Q: A lysine on one of this target's strands lies within reach of both chains of an antibody Fv. The target is a polymerase nucleotidyl transferase domain-containing protein from bacteria, with this sequence: MIDVEKEIQSIADQIIEKYRPEKIILFGSAARGEFTPDSDVDLLIVKKNTPLYGIDRMRELRKLIKRRISADFLVYRPEEMEKRLQMGDPFLRAILAEGKVLYG

The starting Fv, numbered sequentially along each chain, is: VH: QVQLVQSGAEVKKPGASVKVSCKAFGYTSTNVEIHWVRQAPGQGLEWVGWILMSSGSTRYAQKFQGRVTMTRDTSISTAYMELSRLRSDDTAVYYCARKDPNTLVGADSWGQGTMVTVSS VL: DIQMTQSPSSVSASVGDRVTIACQASQYISRKLNWYQQRPGKAPQLLIYAANRLQSGVPSRFSGSGSGTDFTLTINSLQPEDFATYYCQQSPLFTATFGGGTKLEIK

The two are predicted to dock like this:
């Protein structure tokens, strides 16, 4: 049986070492302790100096890490995140209010 | 400044249950974990579990699965830990501690502890 | 659950001494380790988080180091108020684990 907490820690540690982000936040059902075998693990990553488009950031990150569970990565530059928060992005606000910080 | 105040000492017989409360005073948000940690006389700290105040989601140490239940009442900023089928080695001081999941900081506020004595 | 092994279980030292306490995790935990101080009859207090970051109000004579599985707490220039038991703790994602504790006795 896969230990979900151990696997999430492994994913985060690989991102820290190989991608060198500013911050990692776990959000969604996993952050609430409600992870099921069918649930994705959702991670917000704050990273300076990334490709322009989010899909390229996600693809770059997926190439760098090995994982045994499904995980979704949402990558923002610090200035992009600040701008969206100033504009009142309700999804990003929820992540920052209810997420669990793993790094940064 | 957050303060955690716990319910008073309990004396119980083996086989009984105990319910300890932990009330937060001061400014608090509901996105906090309340951790329960116990310490038998002369022994080290033992993590029991946590409850997330916002959702009521819980995690328990494997040792306590099936005997511990954590609940909360957000309207009065109070968390509860109930331990059932008590035995003499459950005699301990039970602490609650607050942890903000939005930071890397560990448990930054602790209750005063509640002594639970299990004896015949 | 991750196991945390602390050593030594007790140490006796004099005021002014340098004391080092070790903590080893049963698996890789990166820098997700806290140190707590517990004075006799008191609740534990957070000293260090994220392996090496001092909690607000903690004297600079305390320091933490380590990453991965091996961690240390160092107390430089031991003071009488440092008589206490020290616990490492894996900082939880879903579960948490304390080390067995190190009792520091002042001669």
């Amino acid at each position: 049986m896969i230990d979900v907490e151990k696997e999430i820690q492994s994913i985060a540690d690989q991102i820290i070492e190989k991608y060198r982000p500013e911050k990692i936040i776990l959000f969604g059902s996993a952050a609430r302790g409600e992870f099921t075998p069918d649930s994705d693990v959702d991670l917000l990553i704050v990273k300076k100096n990334t490709p322009l488009y989010g899909i390229d950031r996600m693809r770059e990150l997926r190439k760098l890490i090995k994982r045994r569970i499904s995980a979704d990565f949402l990558v923002y530059r610090p200035e992009e995140m600040e701008k969206r928060l100033q504009m009142g992005d309700p999804f990003l606000r929820a992540i920052l209010a209810e997420g669990k910080v793993l790094y940064g | 400044q957050v303060q955690l105040v716990q319910s008073g000492a309990e004396v119980k017989k083996p086989g009984a249950s105990v319910k300890v409360s932990c009330k937060a005073f001061g400014y608090t948000s509901t996105n906090v974990e309340i951790h329960w940690v116990r310490q038998a006389p002369g022994q080290g700290l033992e993590w029991v579990g946590w409850i997330l105040m916002s959702s009521g989601s819980t995690r328990y140490a494997q040792k306590f699965q099936g005997r511990v239940t954590m609940t909360r009442d957000t309207s009065i900023s109070t968390a509860y830990m109930e331990l059932s089928r008590l035995r003499s080695d459950d005699t301990a001081v039970y602490y609650c501690a607050r942890k903000d999941p939005n930071t890397l900081v560990g448990a930054d506020s602790w209750g005063q502890g509640t002594m639970v004595t299990v004896s015949s | 659950d991750i196991q945390m092994t602390q050593s030594p279980s007790s140490v006796s030292a004099s005021v002014g001494d340098r004391v080092t306490i070790a903590c080893q995790a049963s698996q890789y935990i990166s820098r997700k380790l806290n140190w707590y101080q517990q004075r006799p009859g008191k609740a534990p207090q957070l000293l260090i988080y994220a392996a090496n970051r001092l909690q607000s109000g903690v004297p600079s004579r305390f320091s933490g180091s380590g990453s991965g599985t091996d961690f240390t707490l160092t107390i430089n220039s031991l003071q009488p108020e440092d008589f206490a038991t020290y616990y490492c703790q894996q900082s939880p994602l879903f579960t948490a684990t304390f080390g067995g504790g190190t009792k520091l006795e002042i001669k």

How do the two meet?

A: That lysine, Lys100, forms a salt bridge with heavy Glu33, while CDR-H3 lies along its strand. CDR-H2 meets the target around Arg32, and CDR-L3 rests against the helix carrying Glu5 and Ile8. These structures, and every verdict on binding, come from prediction rather than measurement.

Q: Is heavy S57H good or bad for binding?

A: Bad, by prediction. Heavy Ser57 hydrogen bonds to target Glu34 and the backbone of Arg32. With histidine there is no reliable bound structure, perhaps because the ring cannot fit where the small hydroxyl does. The starting design remains the current lead.

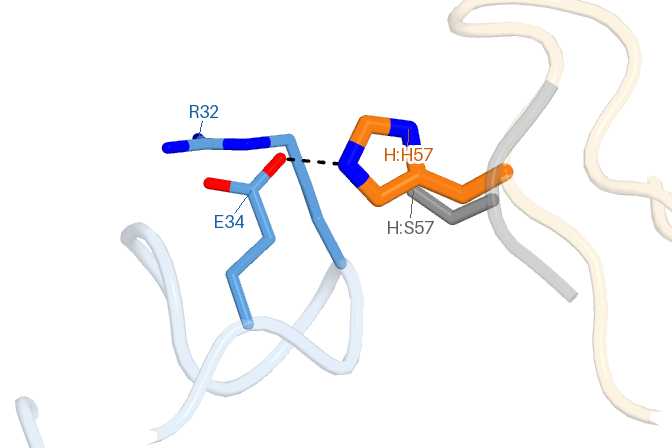
Heavy S57H is shown with the old side chain in gray, the new one in orange, and target Arg32 and Glu34 in blue. Throughout, dashed lines are the polar contacts of just the one model drawn; only those that persist from model to model count as bonds in the text.

Q: After heavy E33L, how well does the antibody bind?

A: Probably less well than before, the prediction says. Leucine cannot replace the glutamate's salt bridge to target Lys100. That loss is the likely cause, though this candidate's placement is uncertain.

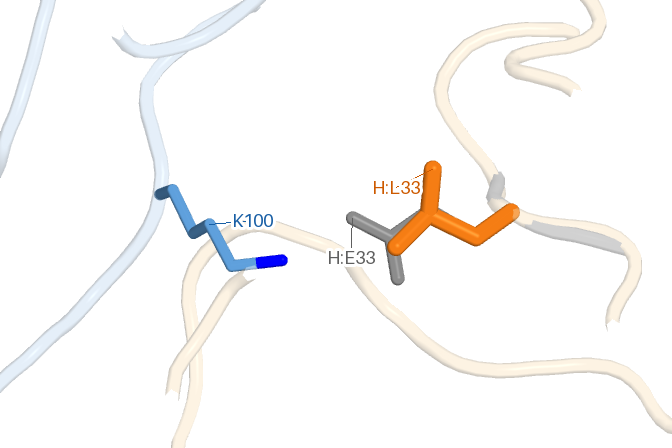
Heavy E33L is overlaid on the earlier pose beside target Lys100.

Q: Does heavy N31S help or hurt?

A: It is predicted to hurt. Heavy Asn31, in CDR-H1, hydrogen bonds to the backbone of target Ala97 and rests against Glu98. Serine may be too short to do both, but its contacts cannot be modelled with confidence.

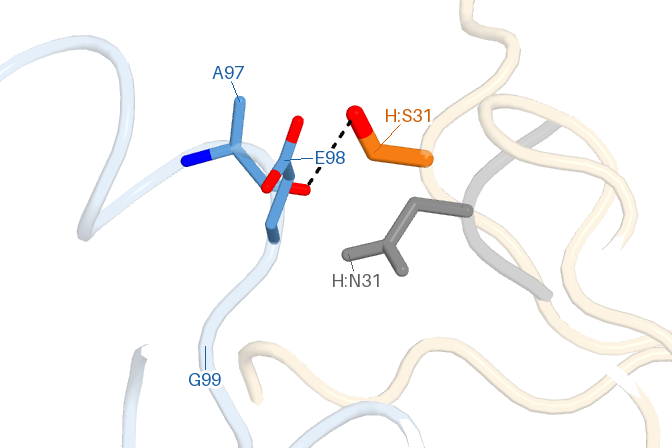
Heavy N31S appears with target Ala97, Glu98 and Gly99.

Q: Evaluate heavy P101E with light L93V: better binder, worse binder, or equivalent?

A: A worse binder, as modelled. Heavy Pro101 lies against target Lys100 and shares a backbone hydrogen bond with Val101. Light Leu93 nestles among target Glu5, Ile8, Lys100 and Leu102. Both mutations could weaken nonpolar packing, but they come together and yield no trustworthy complex, so neither can be singled out.

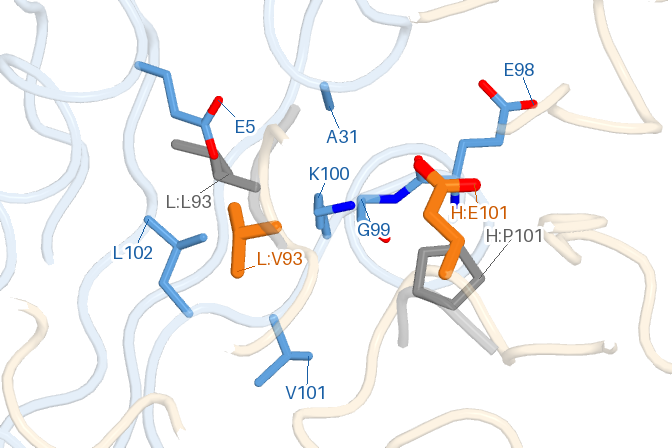
Heavy P101E and light L93V are overlaid on the earlier pose near target Glu5, Lys100, Val101 and Leu102.

Q: Are light L93Y and F94Y together good or bad for binding?

A: The prediction is bad. Beside light Leu93, Phe94 contacts target Glu5, Ile8, Ala30 and Gly33. Two tyrosines add bulk and hydroxyls that this patch may not accommodate together, although where they would sit is unclear.

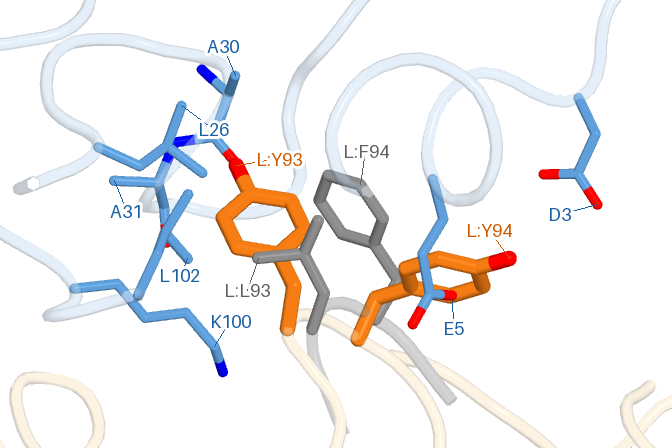
Light L93Y and F94Y are overlaid on the earlier pose near target Glu5, Leu26, Ala30 and Leu102.

Q: How well does a candidate with heavy L104V bind?

A: It is expected to bind less well. Heavy Leu104, in CDR-H3, spans target Val101 through Gly104. The shorter valine presumably covers less of that stretch, but there is no dependable structure to show it.

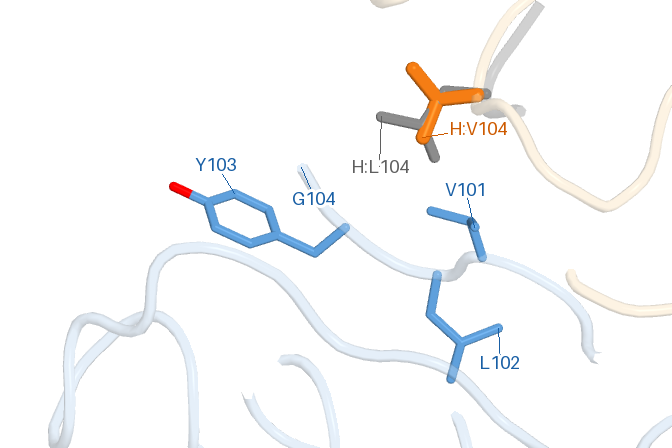
Heavy L104V appears with target Val101, Leu102, Tyr103 and Gly104.

Q: Does heavy S55D help or hurt?

A: It hurts predicted binding, so the starting design still leads. Heavy Ser55 only grazes target Arg32 and Glu34. Aspartate might be repelled by that glutamate, though the unresolved binding geometry leaves this a guess.

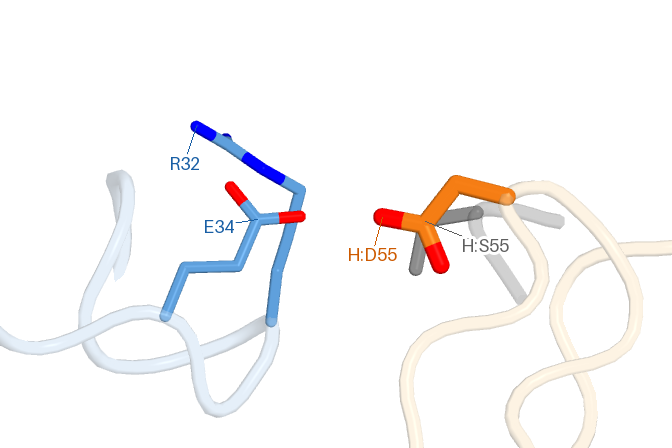
Heavy S55D is overlaid on the earlier pose beside target Arg32 and Glu34.

Q: Does heavy P101L make a better binder, a worse one, or an equivalent?

A: A better binder by prediction, and it becomes the current lead. Leucine keeps proline's contact with target Lys100 and the backbone bond to Val101. Heavy Asn31 gains a hydrogen bond to the backbone of target Gly99, and heavy Lys99 no longer sits close to the like charge of target Lys100. Light Lys32 now meets target Gln9, while light Tyr28 leaves target Asp13. Removing proline's constraint may let the loop settle more comfortably.

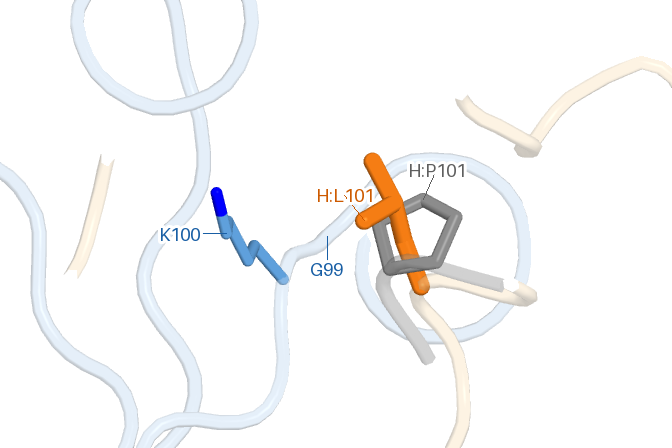
Heavy P101L appears with target Gly99 and Lys100.

Q: Good or bad for binding: heavy E33R with heavy L101P?

A: Very bad, as computed, with no credible bound arrangement. Arginine puts a positive charge where glutamate pairs with target Lys100, and proline undoes the preceding gain. Both plausibly contribute, and the current lead keeps heavy Glu33 and Leu101.

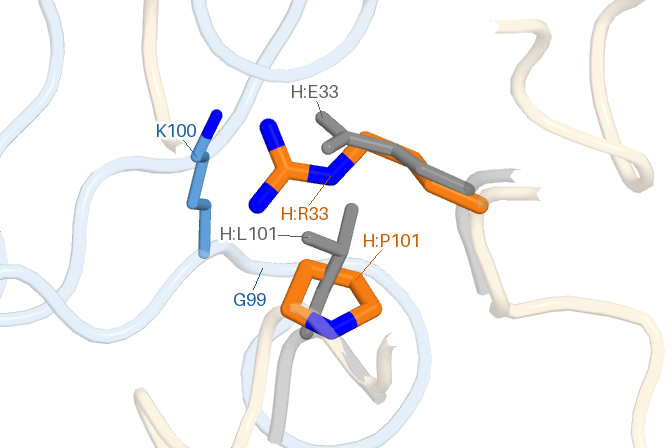
Heavy E33R and L101P are overlaid on the earlier pose beside target Gly99 and Lys100.

Q: After heavy R59Y and L104V, how well does it bind?

A: Probably better than before, going by the prediction, and both mutations carry forward. Heavy Arg59, by now salt-bridged to target Glu5, gives way to a tyrosine that just brushes target Gly33. Heavy Val104 retains target Val101 and Tyr103 but loses Leu102 and Gly104. Heavy Ser57 also loses its bond to the backbone of target Arg32.

Light Thr95, however, gains hydrogen bonds to target Glu5, which may compensate. Since L104V alone sets back the starting design, its effect may depend on the surrounding sequence, and neither mutation can be credited separately.

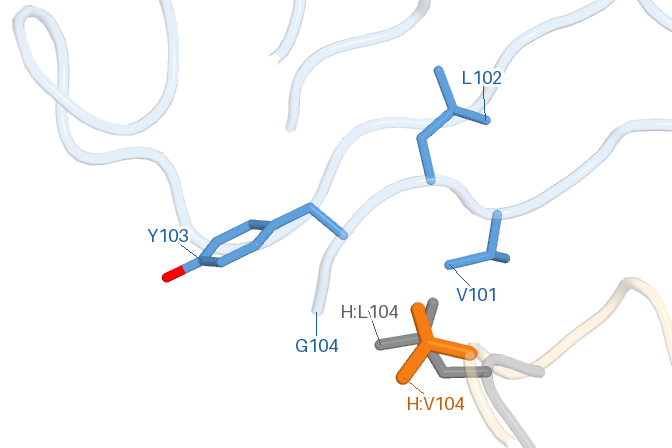
Heavy L104V is shown against target Val101 through Gly104.

Q: Do heavy D100N and G106P help or hurt?

A: They are predicted to help greatly, and both join the current lead. Neither CDR-H3 position holds a steady target contact before or after, and the only addition is light Thr95 leaning on target Glu5. The contacts do not explain so large a gain. Removing a charge or stiffening the loop might favor its bound shape.

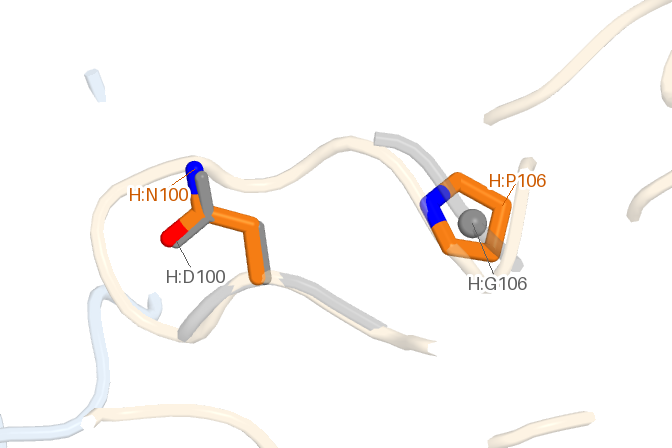
Heavy D100N and G106P are shown with no target residue close enough to draw.

Q: Evaluate light P92K: better, worse, or equivalent?

A: A far worse binder, as modelled. Light Pro92 sits against target Glu5, and its backbone hydrogen bonds to Gln9. Lysine merely rests on Gln9. The light chain also loses the bond from Gln27 to target Lys6, the salt bridge from Lys32 to target Asp13, and the backbone bond from Leu93 to target Glu5. New hydrogen bonds elsewhere apparently fail to compensate. Proline probably shapes CDR-L3 for this helix, and it stays.

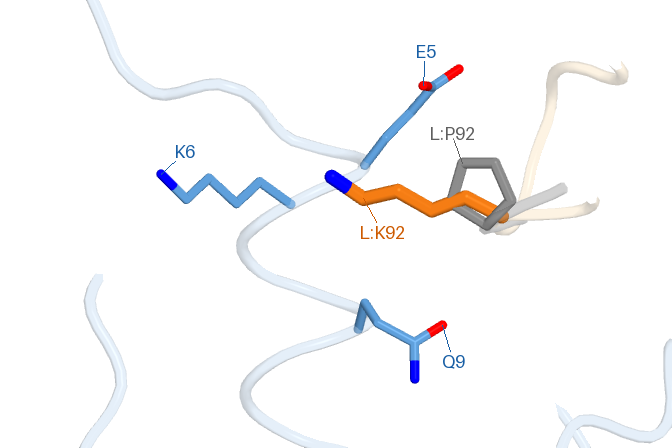
Light P92K appears with target Glu5, Lys6 and Gln9.

Q: Is heavy S55A with light L93Y good or bad for binding?

A: Neither, by prediction, so the current lead is unchanged. Light Tyr93 gives up leucine's contacts with target Glu5, Ile8 and Leu26, reaches Ala12 and Leu102, and hydrogen bonds to Asp13. Heavy Ala55 settles against target Arg32, while heavy Ser57 loses its bond to target Glu34. These and other exchanges seem to balance.

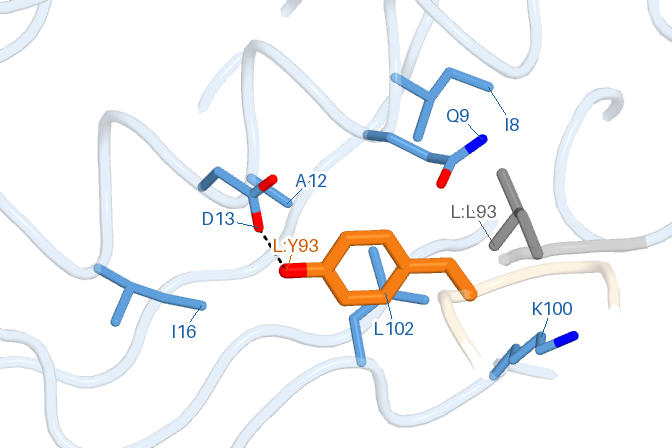
Light L93Y appears with target residues including Gln9, Ala12, Asp13 and Leu102.

Q: After heavy E33D, heavy S57G and light S30G, how well does it bind?

A: Probably far less well, according to the prediction. Heavy Asp33 keeps the salt bridge to target Lys100, but heavy Gly57 loses serine's bond to target Glu34 and scarcely reaches Arg32. Light Gly30 gives up a faint contact with target Asp13, and light Leu93 loses its hold on target Leu26 and Lys100. A shorter acid could shift the interface, or the glycines could loosen their loops. This candidate cannot separate those effects, and it is set aside.

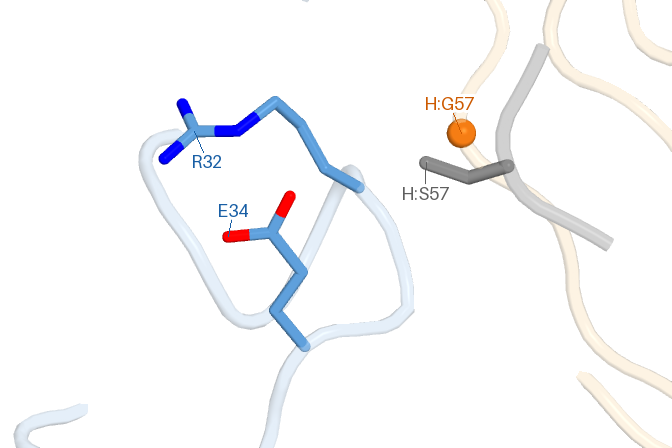
Heavy S57G appears with target Arg32 and Glu34.

Q: Do heavy Y59R, light L93Y and light T95R help or hurt?

A: They help predicted binding, making this the current lead. Heavy Arg59 regains its salt bridge to target Glu5 and lies against Phe35. Light Arg95 replaces threonine's hydrogen bonds to that same glutamate with another salt bridge, and light Tyr93 again bonds to target Asp13. Heavy Ser55 takes over from Ser57 at target Arg32, while heavy Val104 loses target Val101. Charge pairing around the glutamate is a plausible reason for the gain, though no mutation is isolated here.

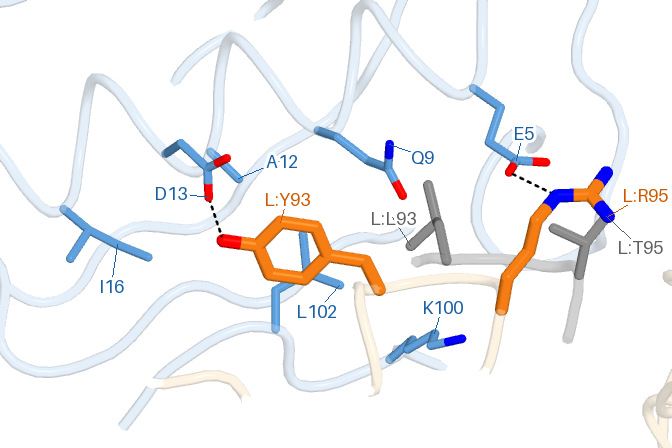
Light L93Y and T95R appear with target residues including Glu5, Gln9, Asp13 and Lys100.

Q: Which design is best overall?

A: That candidate, which is predicted to bind far better than the start. It differs by heavy D100N, P101L, L104V and G106P, and by light L93Y and T95R. Its sequence is: VH: QVQLVQSGAEVKKPGASVKVSCKAFGYTSTNVEIHWVRQAPGQGLEWVGWILMSSGSTRYAQKFQGRVTMTRDTSISTAYMELSRLRSDDTAVYYCARKNLNTVVPADSWGQGTMVTVSS VL: DIQMTQSPSSVSASVGDRVTIACQASQYISRKLNWYQQRPGKAPQLLIYAANRLQSGVPSRFSGSGSGTDFTLTINSLQPEDFATYYCQQSPYFRATFGGGTKLEIK

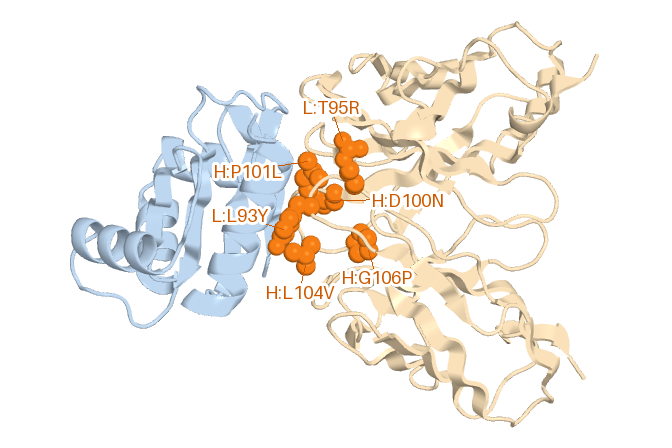
The final complex shows the target in pale blue, the binder in pale orange, and side chains that differ from the start as orange spheres.

Q: What does this target want from a binder?

A: Along the target's strand, the predictions favor glutamate at heavy 33 to pair with Lys100, and leucine at heavy 101 to lie against it while bonding backbone to backbone with Val101. Heavy Asn31 supplies an amide for the nearby target backbone, and a nonpolar side chain at heavy 104 covers target Tyr103.

At the helix, they favor arginines at heavy 59 and light 95 around target Glu5, together with light Tyr93 and Lys32 at target Asp13. Light Phe94 fills the nonpolar patch of target Ile8, Leu26 and Phe35. Near target Arg32, heavy Leu52 and small residues at heavy 55 and 57 suit the surface. Loop shape also seems to matter, given the preference for light Pro92 and for heavy Asn100 and Pro106 as a pair.

The predictions argue against removing or reversing the charge at heavy 33, and against serine at heavy 31, aspartate at heavy 55, histidine at heavy 57 or lysine at light 92. Heavy Val104 and light Tyr93 appear in both better and worse candidates, so they are best judged with the mutations that accompany them.